# Nanobody edits against a Hymenobacter STAS/SEC14 domain-containing protein

Target sequence: MQPHYLSAPGSPNYCQLLYDTDRQWLRVTWQGFVGPEQAREGALAGLQMLQQLHCAYLLNDNSRLEGPWFDSLFWLSHEWGPAAAQAGLRFVAHVAQAQTLVTAYTPTPAHQIFKQFEIQIFDESAEAVEWLSTCQAQEQ

Starting nanobody, numbered sequentially along the chain: QVQLVESGGGLVQPRGSLRLSCAASGFKYPPYLMSWYRQAPGKEREMVSTIGRKGSSTNYSDSVKGRFTISRDNAKNTVYLHMNSLKPEDTAVYYCNAEGSSPYPWGQGTQVTVSS

This is the structural model for those sequences.
Amino acid sequence: MQPHYLSAPGSPNYCQLLYDTDRQWLRVTWQGFVGPEQAREGALAGLQMLQQLHCAYLLNDNSRLEGPWFDSLFWLSHEWGPAAAQAGLRFVAHVAQAQTLVTAYTPTPAHQIFKQFEIQIFDESAEAVEWLSTCQAQEQ
Amino acid sequence: QVQLVESGGGLVQPRGSLRLSCAASGFKYPPYLMSWYRQAPGKEREMVSTIGRKGSSTNYSDSVKGRFTISRDNAKNTVYLHMNSLKPEDTAVYYCNAEGSSPYPWGQGTQVTVSS
């Protein structure tokens, strides 16, 4: 399947969406400056793909992200998460932006906010790939 | 039931060393990122160190960098914090937790007290 790219003035290809047919999961990759509006647009595009594919597995890669992304988790937890779960999403591997300390300072871990599916946070995409493959093997 | 059990704390003199352990069990999928936190009386819980599953990705707060080393043994589902050159400012209850995994209740923690 060919990747789908989102672009904005000053932020070319800020979000890449690809269904990996070999691994049977959706991969969303962010790069460069991504503000809250672009983050929402990419997340909506990802949701549309989940709804079309009924894909249970998502790899979200923020490792090359330089912007703020979302300015709060409210929309993701209250709107995006339930809709994605209804579409069949069950496992999310999140590859963190460099310097994961910001994520670790949050006293409410993301998994307590997104109770509809299993979430794991990784430093490296290779570990995210390995974990999602393990989840797929155990679900058979 | 997910369980996180911290151990290895104690009373130690300044510039002494301690090794903390965090035993994790009950996970359906083993957590990839594990972190140590600490909480001193009257202060908020703060992150001390984080480690990825393969042990190649580590991160440390500025206050412990160069003195503390995080490591893990995946066969035992155990994470360690090797604390050297301890200072009175390191006195706190130390907790471990998993980053971004299913809801994990905090354990009891393990008290580290560095005498002045």
């Amino acid at each position: 399947m060919q990747p789908h790219y989102l672009s904005a003035p000053g932020s070319p290809n800020y979000c890449q969406l690809l269904y990996d047919t070999d691994r049977q999961w959706l991969r969303v990759t962010w790069q460069g400056f991504v503000g809250p509006e672009q983050a929402r647009e990419g997340a909506l595009a990802g949701l549309q793909m989940l709804q079309q594919l009924h894909c249970a597995y998502l790899l979200n890669d923020n490792s090359r992200l330089e912007g703020p992304w979302f300015d709060s988790l409210f929309w993701l937890s209250h709107e995006w998460g339930p809709a994605a779960a209804q579409a069949g999403l069950r496992f999310v591997a999140h590859v963190a932006q460099a310097q994961t300390l910001v994520t670790a300072y949050t006293p409410t871990p993301a998994h307590q906010i997104f109770k509809q599916f299993e979430i794991q946070i990784f430093d490296e995409s290779a570990e995210a790939v390995e974990w999602l493959s393990t989840c797929q093997a155990q679900e058979q | 039931q997910v369980q996180l059990v911290e151990s290895g704390g104690g009373l130690v003199q300044p510039r002494g060393s301690l090794r903390l352990s965090c035993a994790a069990s009950g996970f359906k999928y083993p957590p990839y990122l594990m972190s140590w936190y600490r909480q001193a009386p009257g202060k908020e819980r703060e992150m001390v160190s984080t480690i990825g599953r393969k042990g190649s990705s580590t991160n440390y707060s500025d206050s412990v960098k160069g003195r503390f080393t995080i490591s893990r043994d995946n066969a035992k589902n155990t994470v360690y914090l090797h604390m050297n050159s301890l200072k009175p400012e390191d006195t706190a209850v130390y907790y471990c937790n998993a980053e971004g995994s299913s809801p994990y209740p905090w354990g009891q923690g393990t008290q580290v007290t560095v005498s002045s």

All structures and binding effects described here were computed, and none was measured.

## Leu33→Phe/Gly52→Trp

In the starting nanobody, CDR1 Leu33 rested against target Ile121 and Phe122, while CDR2 Gly52 had no consistent partner. Making both aromatic gave a mutant that came out behind in the prediction. It could not be placed reliably on the target. The added bulk may have crowded the interface, but neither edit could be blamed alone.

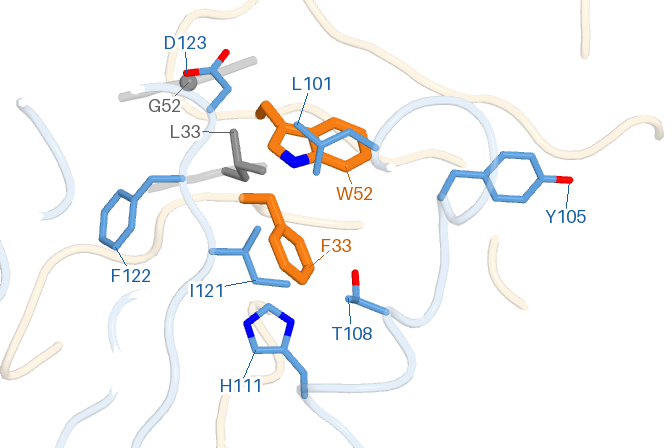
Leu33→Phe/Gly52→Trp near target Leu101, Ile121 and Phe122, with old side chains gray, new ones orange and target residues blue. Each close-up shows one of several predicted models, with close polar atoms joined by dashes; the text counts only contacts that most of the models share.

## Thr50→Tyr/Gly100→Ser

Thr50 in CDR2 made no lasting contact, and Gly100 in CDR3 shared a backbone hydrogen bond with target Gln120. With tyrosine and serine in their places, predicted affinity rose, and this mutant became the template, the base for further edits.

Tyr50 lay against target Leu101, Val102 and Asp123 and hydrogen-bonded to the aspartate, while Ser100 leaned on target Gln120. Binder Glu99 and Ser101 gained bonds to the backbone of target Phe117, Ile119 and Ile121, although a salt bridge from binder Lys28 to target Glu139 disappeared. The ring plausibly covered a nonpolar patch that threonine was too short to fill, but this pair did not separate the two contributions.

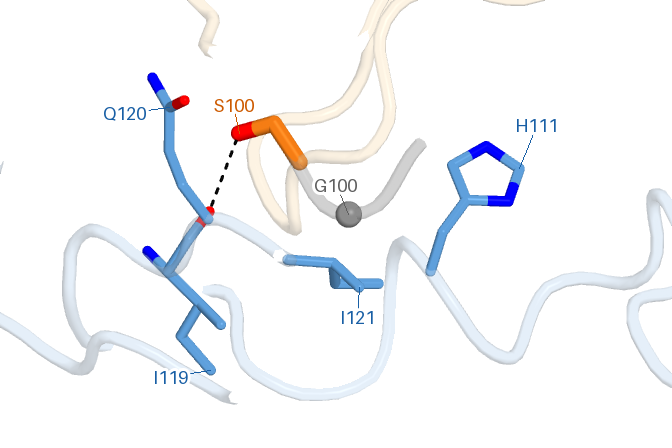
Gly100→Ser beside target His111, Ile119, Gln120 and Ile121.

## Glu99→Asp

Glu99 in CDR3 lay against target Ile121, and their backbones were hydrogen-bonded. Shortening it to aspartate was disfavored by the calculation. Asp99 touched target Tyr105 instead, and binder Leu33 lost target Phe122. Since the charge was unchanged, the likely cost was the shorter reach and the loss of the Ile121 pairing.

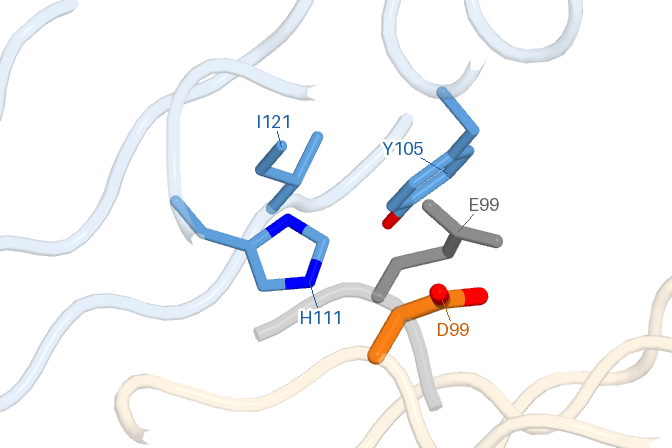
Glu99→Asp with target Tyr105, His111 and Ile121.

## Glu99→Leu/Ser100→Gly

These CDR3 edits replaced the glutamate paired with target Ile121 and removed the serine side chain that met target Gln120. Predicted affinity stayed about level, and the template was kept. Leu99 reached target Leu101 and the Gly100 backbone bonded to target His111, but binder Ser101 lost its bonds to target Phe117 and Ile119. Gains and losses may have cancelled.

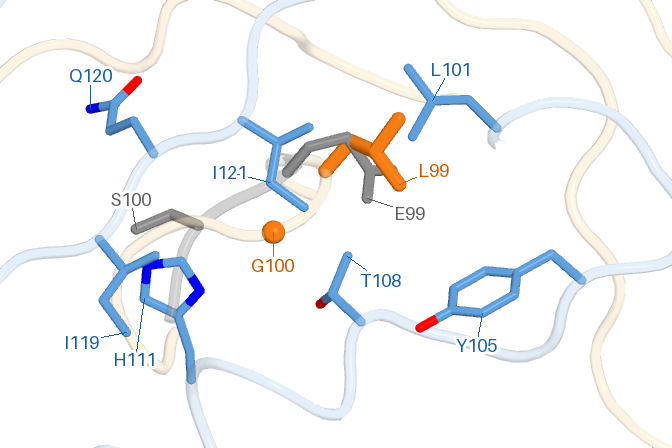
Edits Glu99→Leu/Ser100→Gly among target Leu101, His111, Gln120 and Ile121.

## Leu33→Tyr

Tyrosine replaced the CDR1 leucine that sat against target Ile121 and Phe122. This single edit was predicted to destabilize the complex severely. No dependable binding geometry emerged, so the cause is uncertain, but the site may lack room for a rigid ring with a polar tip.

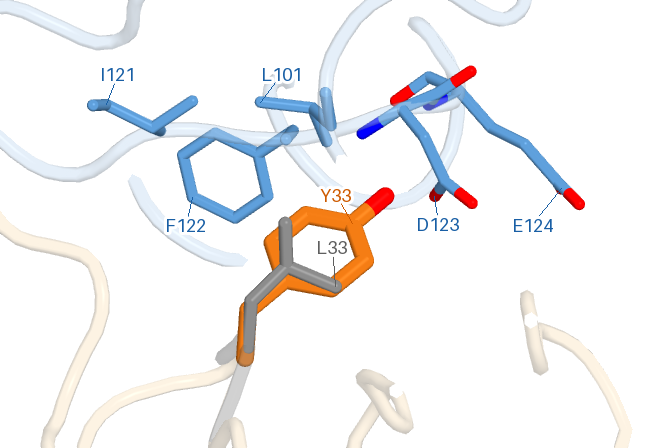
Leu33→Tyr laid onto the template's pose, near target Ile121, Phe122 and Asp123.

## Ser100→Gly/Ser102→Ile

In CDR3, Ser100 touched target Gln120 and Ser102 hydrogen-bonded to target Glu118. The mutant carrying glycine and isoleucine there was inferior by the score. Gly100 only grazed target His111 and Ile119 through Ile121, and Ile102 met target Lys115. Either looser contact at 100 or the missing hydroxyl at 102 could have been responsible.

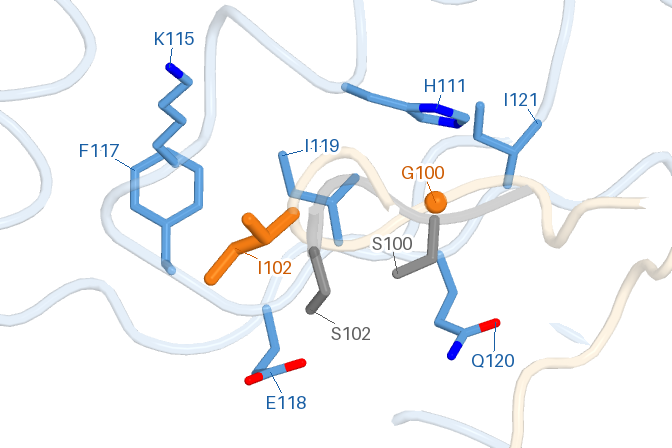
Ser100→Gly/Ser102→Ile alongside target Lys115, Glu118 and Gln120.

## Lys54→Tyr

Lys54 in CDR2 formed a salt bridge with Glu130 on a target helix. When it became tyrosine, predicted affinity fell. The mutant's placement was too uncertain to assign contacts, though removing a positive charge from beside an acidic surface was a reasonable explanation.

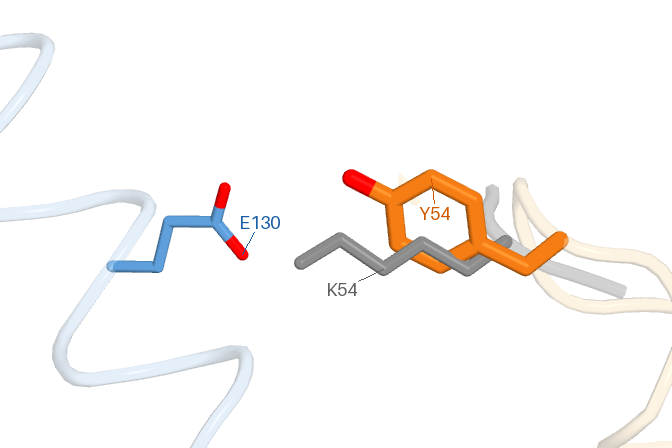
Lys54→Tyr and target Glu130.

## Lys54→Arg/Ser100→Trp

Arginine kept the charge of binder Lys54, the partner of target Glu130, while tryptophan greatly enlarged binder Ser100, next to target Gln120. The pair came out far behind in the prediction, with no trustworthy model of the complex. An indole may not fit where CDR3 runs close to the target strand, but a cost from arginine could not be excluded.

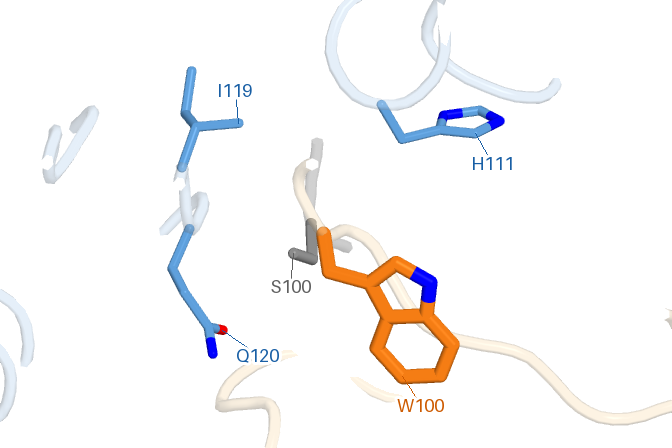
Ser100→Trp near target His111, Ile119 and Gln120.

## Ser57→Arg/Glu99→Arg

Arginines replaced CDR2 Ser57, which hydrogen-bonded to target Asp123, and CDR3 Glu99, which paired with target Ile121. The calculation had no real preference, so neither edit was carried forward. Arg57 formed a salt bridge with target Asp123 and touched Glu124. Arg99 kept the backbone bond to target Ile121 and also reached His111. An exposed salt bridge often barely repays the cost of shedding water, which may explain the tie.

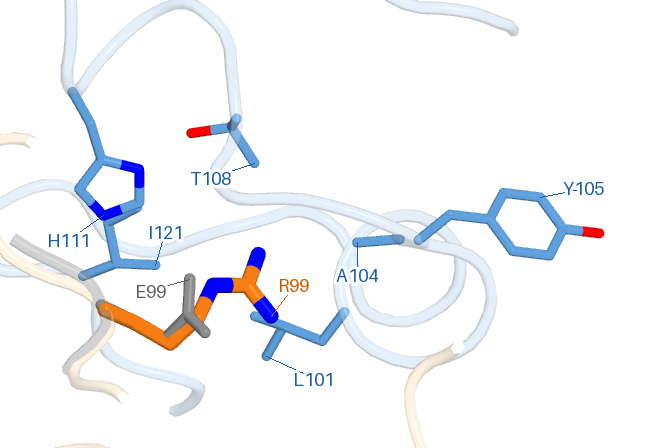
Glu99→Arg with target Tyr105, His111 and Ile121.

## Leu33→Arg/Ser102→Leu

This mutant put a charge at binder Leu33, which faced target Ile121 and Phe122, and removed the binder Ser102 hydroxyl that bonded to target Glu118. It was strongly disfavored by the calculation, and its position on the target was unresolved. Burying arginine against nonpolar residues was a likely penalty. Every larger residue tried at 33 accompanied a loss, although only tyrosine was tested alone.

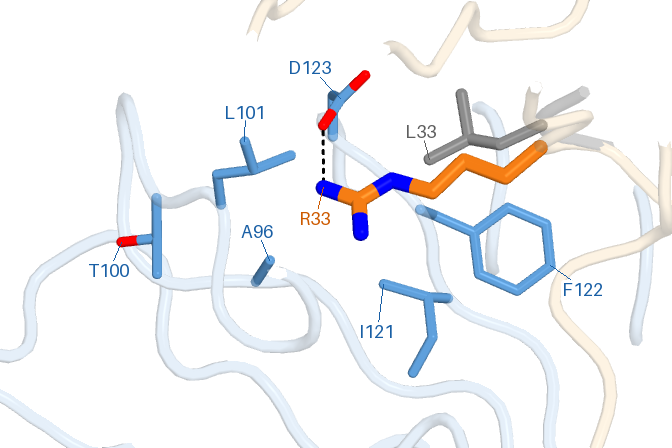
Leu33→Arg among target Leu101, Ile121 and Phe122.

## Pro31→Ile/Glu99→Leu

Pro31 in CDR1 only brushed target Gln120, while Glu99 in CDR3 lay along target Ile121. With isoleucine and leucine substituted, predicted affinity rose sharply, and the mutant became the template.

Leu99 kept the backbone bond to target Ile121 and nestled among Leu101, Tyr105 and Ile121, a largely nonpolar group that should suit leucine. Ile31 still made little contact, but neighboring binder Tyr32 gained target Glu130 and Trp131, perhaps because removing proline let CDR1 adjust. Leu99 had brought no net gain when combined with Gly100, so the credit could not be assigned to one edit.

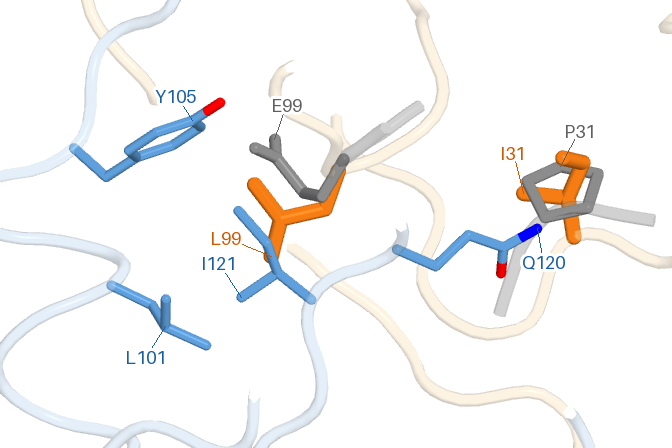
Pro31→Ile/Glu99→Leu with target Leu101, Tyr105, Gln120 and Ile121.

## Tyr29→Lys/Ser102→Arg

Tyr29 in CDR1 spread across target Phe91, Glu118, Cys135, Gln138 and Glu139, hydrogen-bonding to the last. Binder Ser102 now bonded to the backbone of target Phe117 and Ile119. Making both basic left the mutant far inferior by the score. Lys29 retained only target Cys135 and Gln138, Arg102 found no stable partner, and binder Pro30 lost its backbone bonds to target Gln120 and Trp131. A flexible lysine probably could not replace the broad ring, though the loss at 102 may also have mattered.

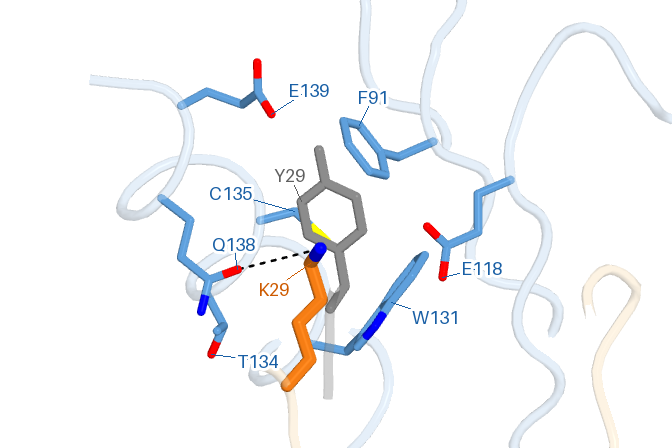
Tyr29→Lys near target Phe91, Cys135, Gln138 and Glu139.

## Tyr50→Phe/Arg53→Lys

These conservative CDR2 edits changed Tyr50, which covered target Leu101 and Val102 and bonded to Asp123, and Arg53, which skimmed target Glu127. The prediction was essentially unchanged, and the template stayed. Phe50 lacked the hydrogen bond but kept the same neighbors and added target Ala98, suggesting that the hydroxyl was dispensable.

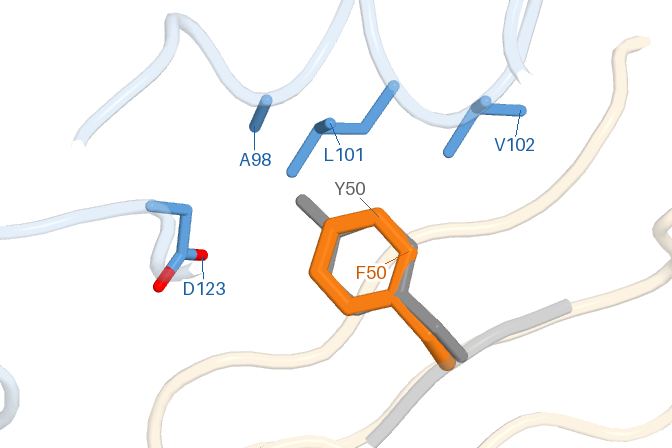
Tyr50→Phe beside target Ala98, Leu101, Val102 and Asp123.

## Ile31→Val

Binder Ile31, in marginal contact with target Gln120, was trimmed by one carbon. The mutant was about equal by the score and was not adopted. Val31 was just as peripheral, so the extra carbon probably contributed little. Some CDR3 backbone bonds dropped out and binder Leu33 regained target Ile121, with no evident net effect.

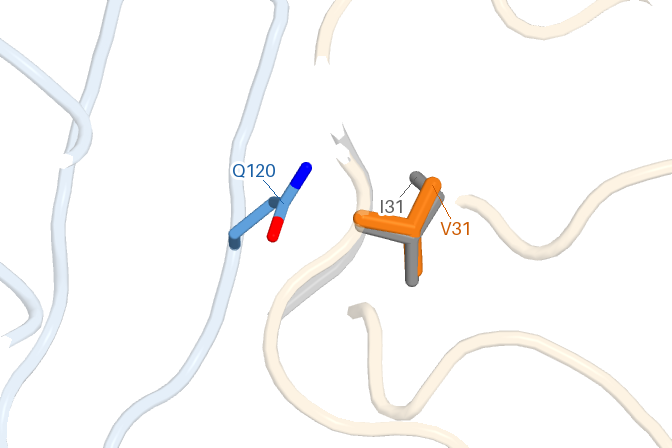
Ile31→Val next to target Gln120.

## Tyr50→Thr

This edit restored the starting threonine, removing the CDR2 ring from target Leu101, Val102 and Asp123. Predicted affinity fell steeply. Thr50 scarcely reached target Leu101, binder Asn59 lost target Val102, and binder Leu99 lost its backbone bond to target Ile121. Together with the tolerance of phenylalanine, this isolated reversal pointed to the aromatic ring as the important feature.

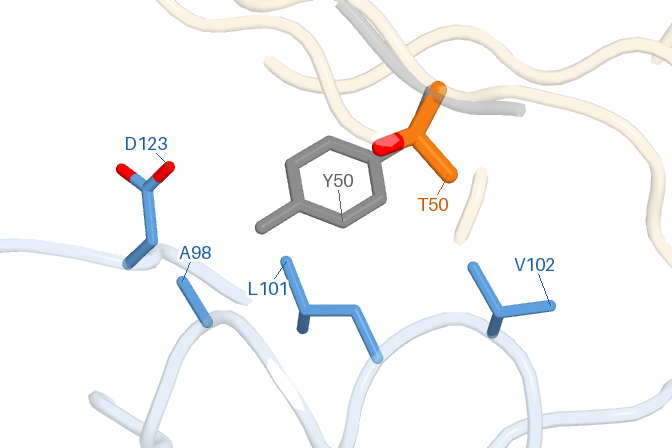
Tyr50→Thr with target Ala98, Leu101, Val102 and Asp123.

## Tyr32→Ser/Tyr50→Asn

Small polar residues replaced CDR1 Tyr32, which contacted target Phe122, Glu127, Glu130 and Trp131, and CDR2 Tyr50, over target Leu101, Val102 and Asp123. The combination was predicted to destabilize the complex greatly. Ser32 kept only target Phe122 and the backbone bond to Gln120, while Asn50 bonded to the backbone of target Leu101. Lost aromatic coverage was the likely cause. Because removing the ring at 50 was already costly, the share of Tyr32 remained unknown.

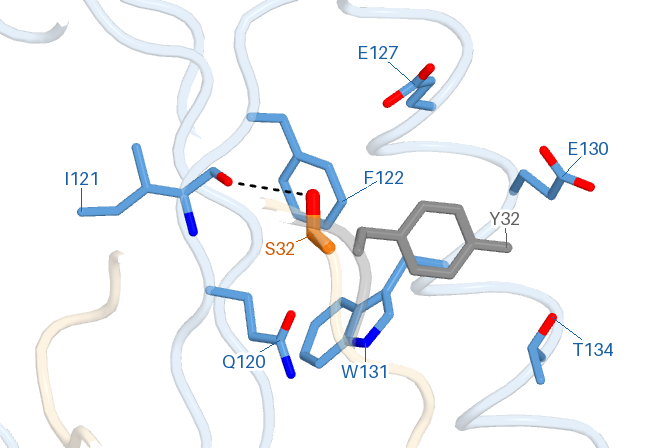
Tyr32→Ser among target Phe122, Glu127, Glu130 and Trp131.

## Ser102→Pro

Proline replaced the CDR3 serine that hydrogen-bonded to the backbone of target Phe117 and Ile119. The mutant came out ahead in the prediction and became the template. Pro102 sat against target Glu118. Elsewhere, the backbone of binder Met47 gained a bond to target Thr106, as did those of binder Arg53 and Lys54 to target Glu127, while some CDR3 bonds were lost. Proline restricts backbone rotation and may have held the loop in a suitable shape.

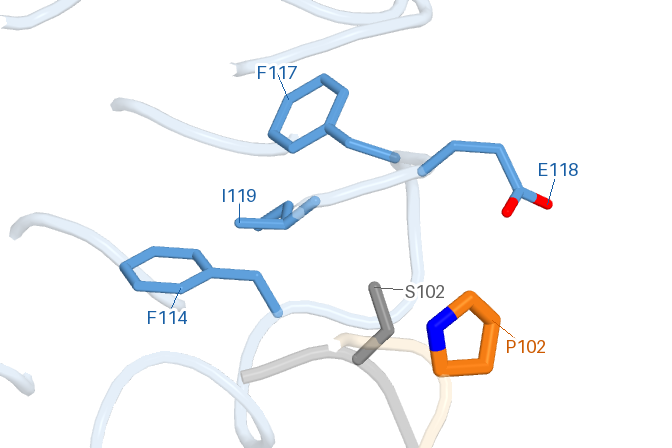
Ser102→Pro near target Phe114, Phe117, Glu118 and Ile119.

## Ile31→Pro/Tyr50→Thr

Binder Ile31, at the fringe of target Gln120, and binder Tyr50, against target Leu101, Val102 and Asp123, both reverted to their starting residues. The calculation heavily disfavored this mutant. Thr50 touched only target Leu101, Pro31 stayed peripheral, and binder Pro30 lost its backbone bond to target Gln120. The missing ring could have sufficed to explain the drop, leaving the effect of proline unsettled.

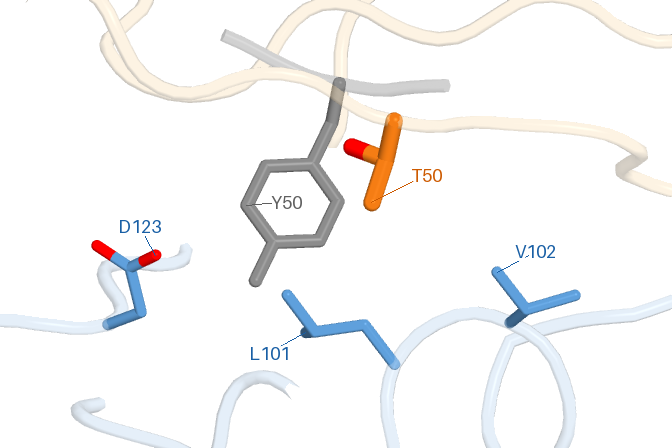
Tyr50→Thr beside target Leu101, Val102 and Asp123.

## Pro31→Ile/Thr50→Tyr/Glu99→Leu/Gly100→Ser/Ser102→Pro

The best design overall carried these five edits. It came out far ahead of the starting nanobody in the prediction, and its interface was modelled with confidence.

Final sequence: QVQLVESGGGLVQPRGSLRLSCAASGFKYPIYLMSWYRQAPGKEREMVSYIGRKGSSTNYSDSVKGRFTISRDNAKNTVYLHMNSLKPEDTAVYYCNALSSPPYPWGQGTQVTVSS

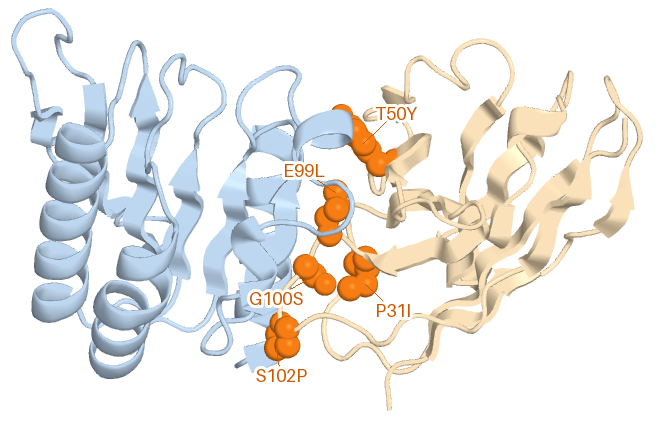
The final complex, with the target pale blue, the binder pale orange and side chains that differ from the start as orange spheres.

The predictions favored an aromatic ring at binder position 50, covering target Leu101 and Val102, with the hydroxyl apparently optional. In CDR3 they favored backbone pairing with target Ile119 and Ile121, in a loop with leucine at 99, a small serine at 100 and proline at 102. Of those three, only proline showed its benefit as a single edit.

In CDR1, the favored designs kept tyrosines at 29 and 32 against the target's strands and C-terminal helix, and a moderately sized leucine at 33 against target Phe122. Isoleucine and valine served about equally at 31. In CDR2, Lys54 supplied a positive charge opposite target Glu130.

The calculation argued against small polar residues at binder position 50, larger residues at 33, aspartate at 99 and tyrosine at 54. On the weaker evidence of paired edits, it also disfavored tryptophan at 100 and removal of either CDR1 ring, and it found no net gain from arginines at 57 and 99.